Mutational analysis of a minibinder against Mini-ribonuclease 3

The target is Mini-ribonuclease 3 from a Clostridiales bacterium.

Target sequence: MQDGSLFPQPLSPQDARLKNPLALAFIGDTVWDLLVRSRLLRSPHRVNTLHRQAIALVNAGAQAQALARLLPLLSQEEADVLRRGQNAHARHMVPKNQDPVAYSQATGLEALLGYLYLSGQEARILELFDIAVPMP

Starting binder sequence: DILEELIRAAELQMQVLDFWAEAVFEMAREDGEDIEEEREQDERLYEEAMRRKFKRLREILEDEEQ

The predicted pose of the binder on its target:
Amino acid sequence: MQDGSLFPQPLSPQDARLKNPLALAFIGDTVWDLLVRSRLLRSPHRVNTLHRQAIALVNAGAQAQALARLLPLLSQEEADVLRRGQNAHARHMVPKNQDPVAYSQATGLEALLGYLYLSGQEARILELFDIAVPMP
Amino acid sequence: DILEELIRAAELQMQVLDFWAEAVFEMAREDGEDIEEEREQDERLYEEAMRRKFKRLREILEDEEQ
């Protein structure tokens, strides 16, 4: 019976980490967007400020910078998932207008978030997000 | 199994962007702001997000063909 939560029946961490890292990143991209926009909508800022803040955070460069703040806090399992996501583009072309390093790092962060999502680790996602995107 | 989760993530992405547009535009209407530029940028960001989703899905399918 589904309870309708954001985290449906979770996979074990072992099962989740074995998924295609690009599939994890696909899911993690959505998780990131949800977290950023949910954070911003709680603030009392005007439209143009909220719009600028969303653009400033929902992009590969911002994700790469956020990842740098998380690195020392990751468990070995989390770091392994991150590295698999970072390396997932070895057989695929990076978009021409993207910094390849930032693009790979962003994909790693997204894969990590997708992994945590599929394995039901909601508290860990929120903990990492607060560190990755500190409130002023 | 993973396919269901990918579909759910895509549906959630659309819901997030729809809620964002609704919430932001309602605040602008209450404040009387000129919102046309922000609306146009938001539409482009929506298109880019969905295009990115489809590109990523194509990459996943290419990996599964290996």

All structures and outcomes described here are computational predictions of the binding interface, not measurements.

1. When E5->I and R56->K are introduced into the starting binder, predicted binding improves. In the first helix, E5 touches only target L118, whereas I5 also reaches target F7, K19, A23 and I27, a largely nonpolar patch that plausibly suits isoleucine. In the second helix, K56 keeps the arginine's salt bridge to target E110 and its contact with F26, exchanging L22 for D29. Neither mutation can be credited alone, and both are carried forward in the parent sequence.

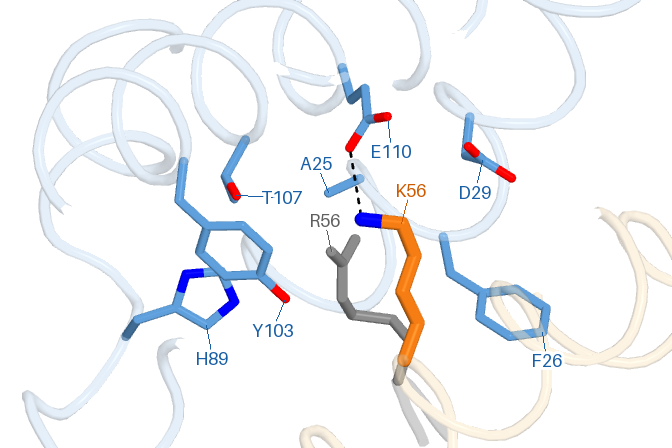
Binder R56->K near target F26, D29 and E110, with the old side chain in gray, the new one in orange and target residues in blue. These views use one predicted model apiece and draw its polar contacts as dashes; the text follows the consensus of the predictions, so the two can differ.

2. In the A9->L variant, predicted recognition of the target is far poorer than in the parent sequence. Binder A9, in the first helix, rests against target F26 and I27, and with leucine the complex cannot be modelled reliably. The space may accommodate little more than a methyl group, and alanine is retained.

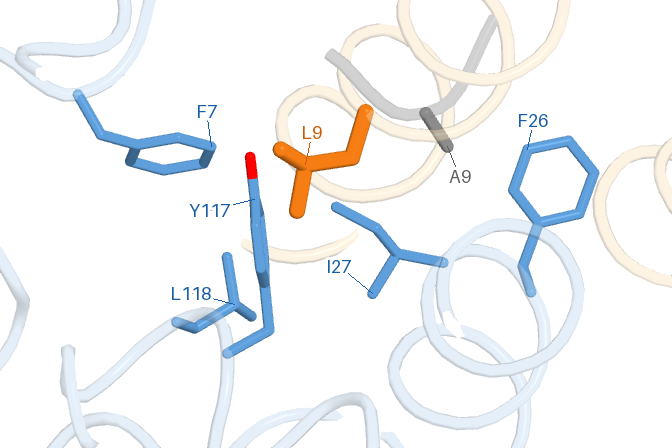
Binder A9->L, laid onto the parent's pose, with target F7, F26, I27, Y117 and L118.

3. There is reason to expect that E4->Q makes binding neither stronger nor weaker. Early in the first helix, E4 lies against target F7, while the neutral glutamine finds no lasting partner. That contact appears dispensable, and the parent sequence is unchanged.

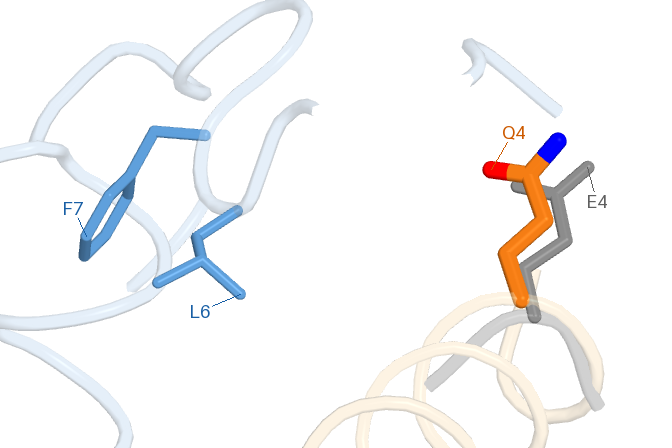
Binder E4->Q beside target L6 and F7.

4. The E59->V variant is predicted to associate less readily than the parent sequence. From the second helix, E59 hydrogen-bonds to target H89 and Y103 and touches M93. Valine cannot form these bonds and only grazes target L22 and H92, which probably accounts for the decline. Glutamate is kept.

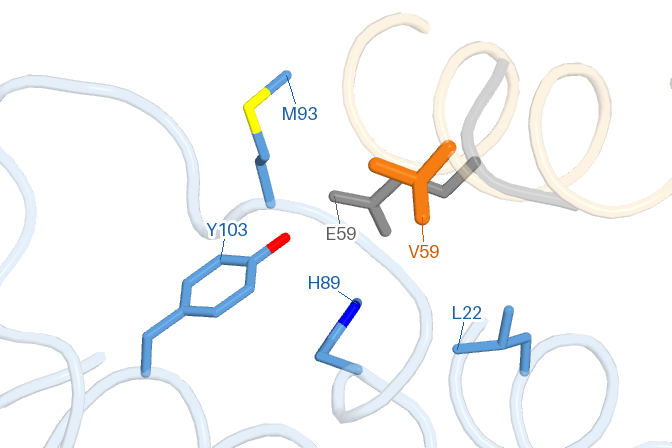
Binder E59->V among target L22, H89, M93 and Y103.

5. When K53->H and E59->A are introduced together, modelled binding is greatly weakened. In the second helix, K53 forms a salt bridge with target D29 and hydrogen bonds with T30 and the F26 backbone. Histidine still touches F26 and bonds to T30, but loses the bridge and the backbone bond. Binder A59 meets target H92 instead of bonding to H89 and Y103. Either set of polar losses could contribute, and neither mutation is adopted.

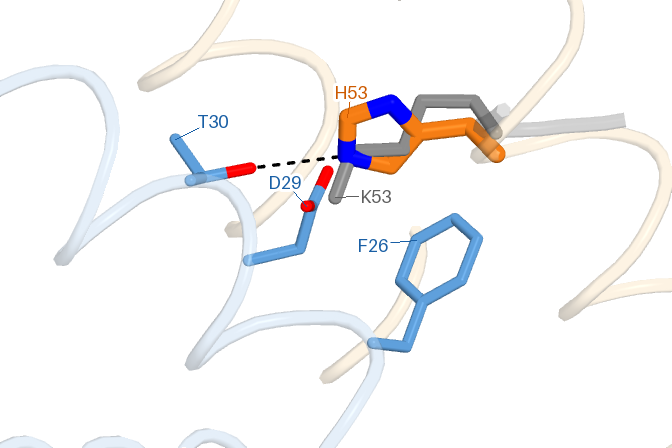
Binder K53->H with target F26, D29 and T30.

6. In the D31->T variant, computed recognition is much poorer than in the parent sequence. At the end of the first helix, D31 only brushes target V47, and threonine has no persistent contact. A salt bridge between binder R52 and target D33 disappears elsewhere, but the local contacts do not explain so large an effect. Aspartate remains.

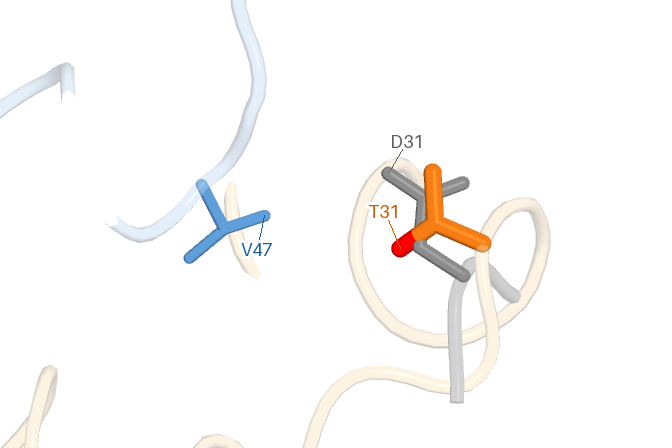
Binder D31->T near target V47.

7. Q13->R is expected to make binding far weaker. Binder Q13, in the first helix, hydrogen-bonds to target T30 and D33, whereas the arginine variant has no dependable placement. Although an aspartate might seem to invite a positive charge, the site may require the shorter reach and bonding geometry of the amide. Glutamine is retained.

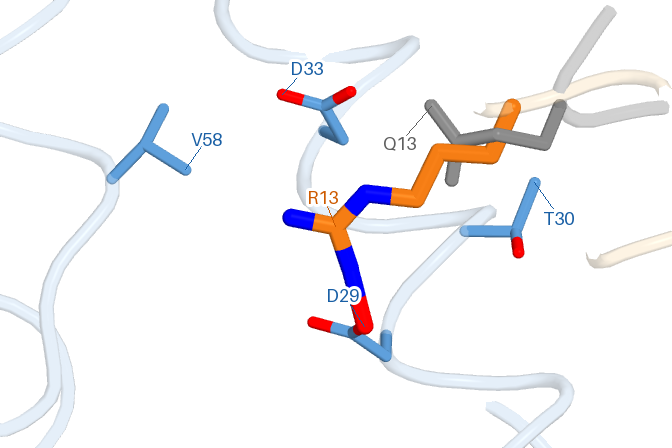
Binder Q13->R with target D29, T30, D33 and V58.

8. The I60->K variant is predicted to associate much less readily than the parent sequence. Late in the second helix, I60 sits against target L22 and F26, and with lysine the bound arrangement becomes uncertain. Placing a charge on this hydrophobic patch is probably costly, as may be the loss of isoleucine's shape. The mutation is discarded.

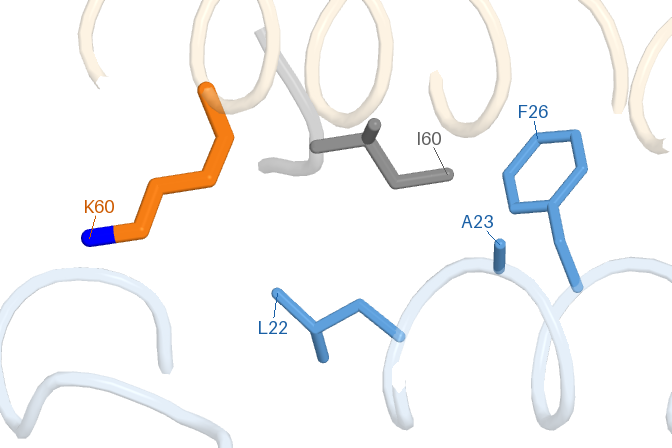
Binder I60->K beside target L22, A23 and F26.

9. When L57->Y is introduced into the parent sequence, predicted binding improves. Both leucine and tyrosine at this second-helix position make only marginal contact with target F26, so direct contacts do not explain the gain. Elsewhere, binder I2, Q15 and I60 gain contacts with target N20, L6 and A23, respectively, while binder E4, I7 and R8 lose theirs with target F7, L6 and Y117. The larger ring may subtly alter how the helices settle. Y57 joins I5 and K56 in the parent sequence.

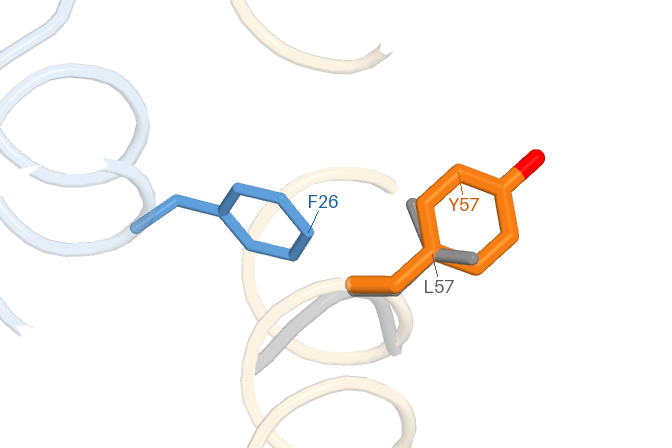
Binder L57->Y near target F26.

10. In the variant carrying I2->T and F19->T, modelled recognition is about equal to that of the parent sequence. Both positions lie in the first helix. The contacts of I2 with target N20 and A23 become faint with threonine, and the contact of F19 with target L41 is lost. These hydrophobic side chains appear to add little, and the mutations are not carried forward.

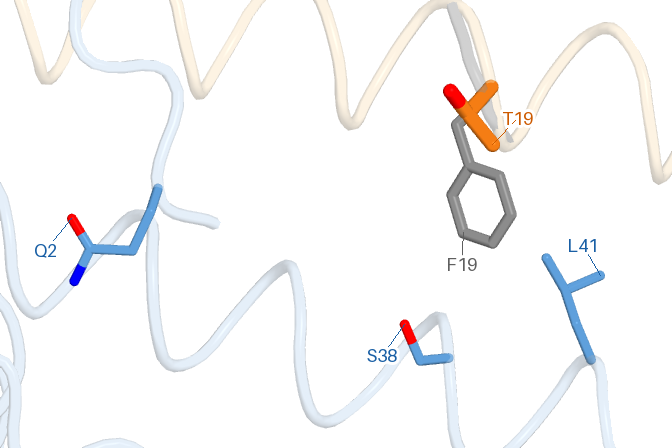
Binder F19->T with target Q2, S38 and L41.

11. There is reason to expect that V16->A makes binding much weaker. Midway along the first helix, V16 nestles against target D33 and L34, and the alanine variant yields no trustworthy complex. A methyl group is probably too small to fill this part of the interface, and valine is kept.

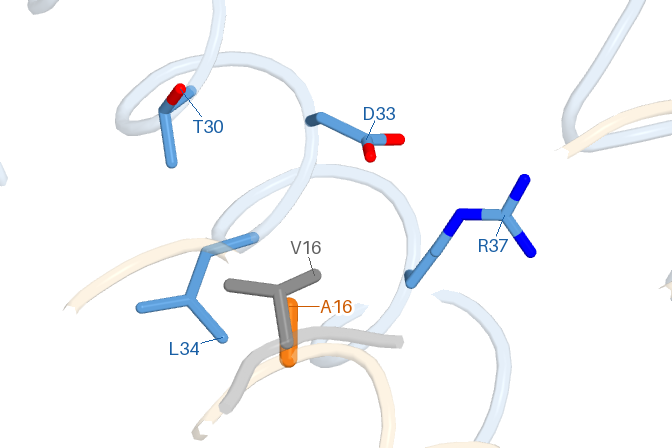
Binder V16->A among target T30, D33, L34 and R37.

12. The variant combining V16->E and K53->I is computed to associate far less readily than the parent sequence. Its position on the target is unresolved, so only the former contacts offer clues. Glutamate would bring a negative charge beside target D33, while isoleucine could not reproduce the lysine's polar bonds to target F26, D29 and T30. The effects cannot be separated, and both mutations are dropped.

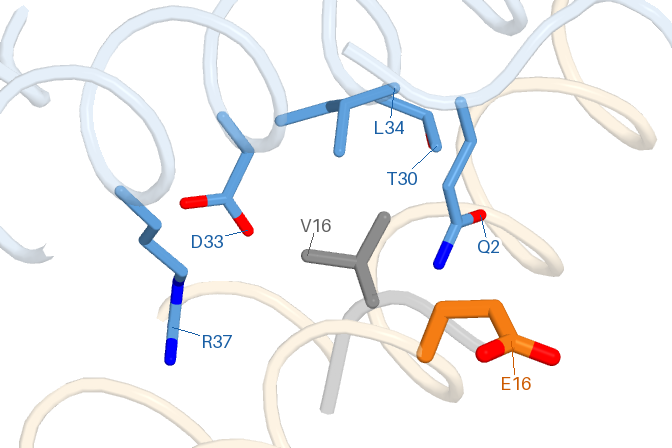
Binder V16->E, laid onto the parent's pose, with target T30, D33, L34 and R37.

13. When R52->I is introduced, predicted binding is greatly weakened. From the second helix, binder R52 forms salt bridges with target D29 and D33, whereas isoleucine makes no sustained contact. Removing a positive charge from this acidic patch is the likely cause, and arginine is retained.

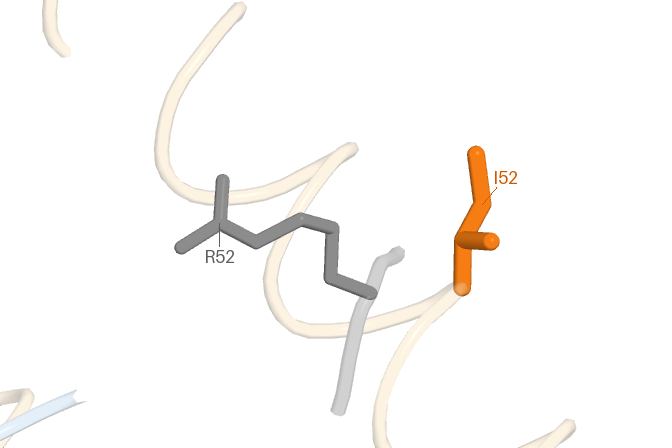
Binder R52->I, with the parent laid onto the new pose and no target residue near enough to be drawn.

14. In the variant with A9->V and L17->F, predicted recognition is far poorer than in the parent sequence. In the parent's first helix, A9 meets target F26 and I27, and L17 lightly touches target R37. The variant cannot be placed with confidence. Crowding at position 9 would agree with step 2, although the phenylalanine may also contribute. Neither mutation is kept.

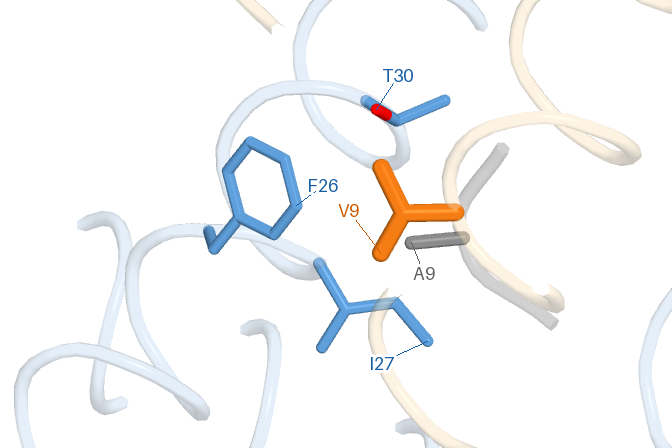
Binder A9->V beside target F26, I27 and T30.

15. V16->F is expected to make binding much weaker. Phenylalanine preserves the valine's contact with target L34 but exchanges D33 for R37. Taken with the alanine result, this suggests that the site selects for size and shape, and that hydrophobicity alone is insufficient. Valine stays in the parent sequence.

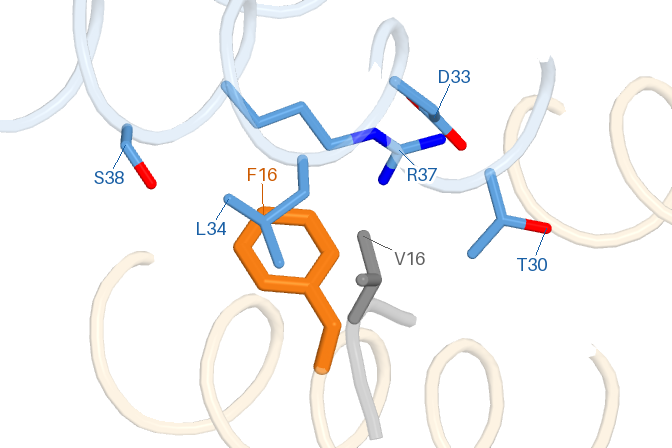
Binder V16->F with target D33, L34, R37 and S38.

16. The variant bearing F19->N and Q41->L is predicted to associate about as readily as the parent sequence. Asparagine gives up the contact of F19 with target L41, as threonine does in step 10. In the binder's second helix, leucine lies against target H51 just as glutamine does, and binder W20 gains a hydrogen bond to that histidine. Both positions seem tolerant, though opposing effects could cancel. The parent sequence is unchanged.

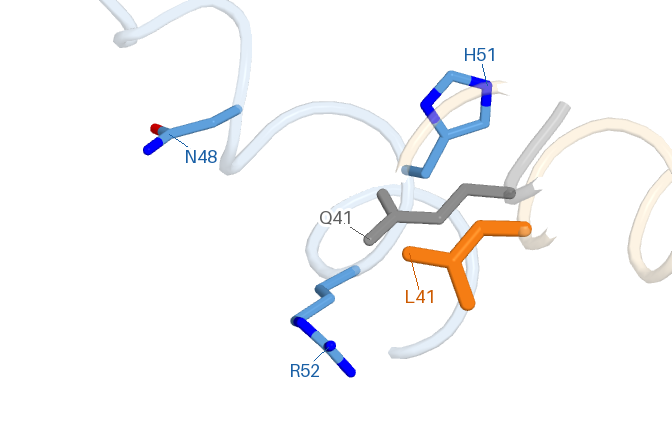
Binder Q41->L near target N48, H51 and R52.

17. When K53->R and I60->L are introduced together, modelled binding is greatly weakened. Binder K53 ordinarily bonds to target F26, D29 and T30, and I60 fits against target L22, A23 and F26. Although the mutations conserve charge and hydrophobicity, no reliable complex emerges. Exact side-chain shape therefore seems to matter at one or both positions, and neither mutation is adopted.

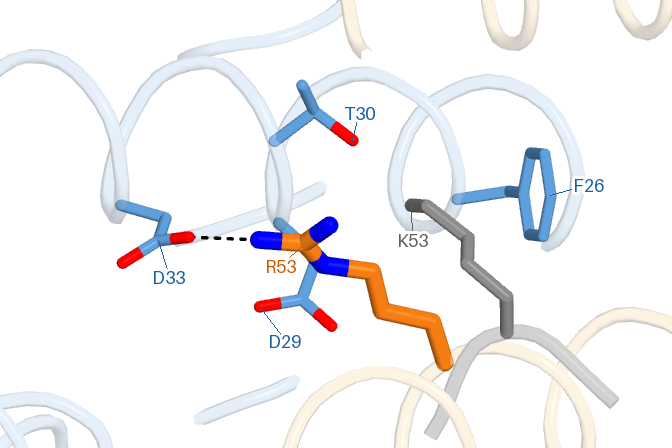
Binder K53->R with target F26, D29, T30 and D33.

18. In the A9->P variant, computed recognition is far poorer than in the parent sequence. The alanine's fit against target F26 and I27 gives way to an uncertain binding mode. Like leucine and valine, proline may crowd the site, and its lack of a backbone amide hydrogen may also disturb the first helix. Alanine is retained.

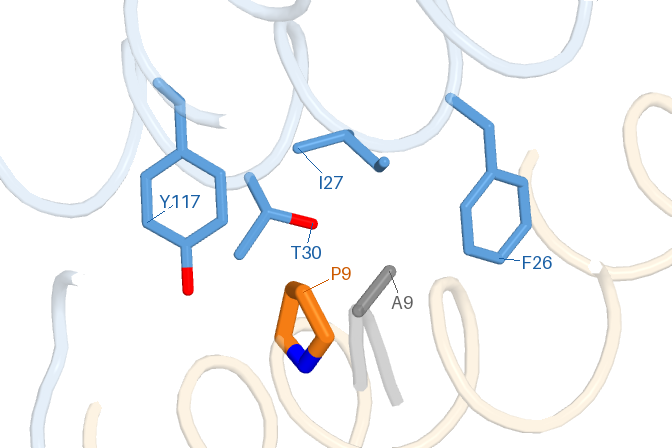
Binder A9->P among target F26, I27, T30 and Y117.

The best design overall arises in step 9, carries E5->I, R56->K and L57->Y, and is predicted with confidence to form an interface, with better computed binding than the start.

Final binder sequence: DILEILIRAAELQMQVLDFWAEAVFEMAREDGEDIEEEREQDERLYEEAMRRKFKKYREILEDEEQ

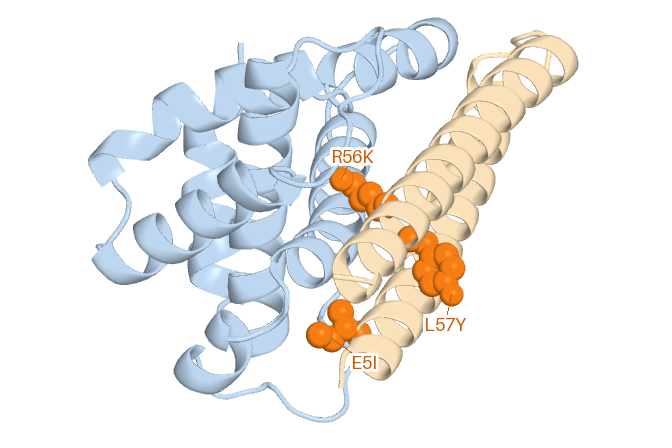
The whole final complex, with the target in pale blue, the binder in pale orange and the side chains that differ from the start as orange spheres.

The predictions favor a binder that combines close nonpolar fit around target F26 with polar partners for target D29, T30 and D33. The fit comes from a small alanine at binder position 9, isoleucine at 60 and, against target D33 and L34, a medium-sized valine at 16. The polar partners are glutamine at 13, arginine at 52 and lysine at 53, although the lysine is changed only alongside other mutations. Glutamate at 59 adds hydrogen bonds to target H89 and Y103. Isoleucine at 5 and lysine at 56 are favored as a pair, while tyrosine at 57 and aspartate at 31 are preferred for reasons the contacts leave open. Binder W20 lies against target R37, L40, L41 and L50, but its importance is untested.

The predictions argue against enlarging binder position 9 or placing proline there, shrinking or enlarging 16, introducing a long positive side chain at 13 or 60, and replacing the charges at 52 or 59 with hydrophobic groups. Even conservative changes are disfavored when made together at 53 and 60. Binder positions 2, 4, 19 and 41 appear to offer the most freedom, accepting the substitutions tried with little change in predicted binding.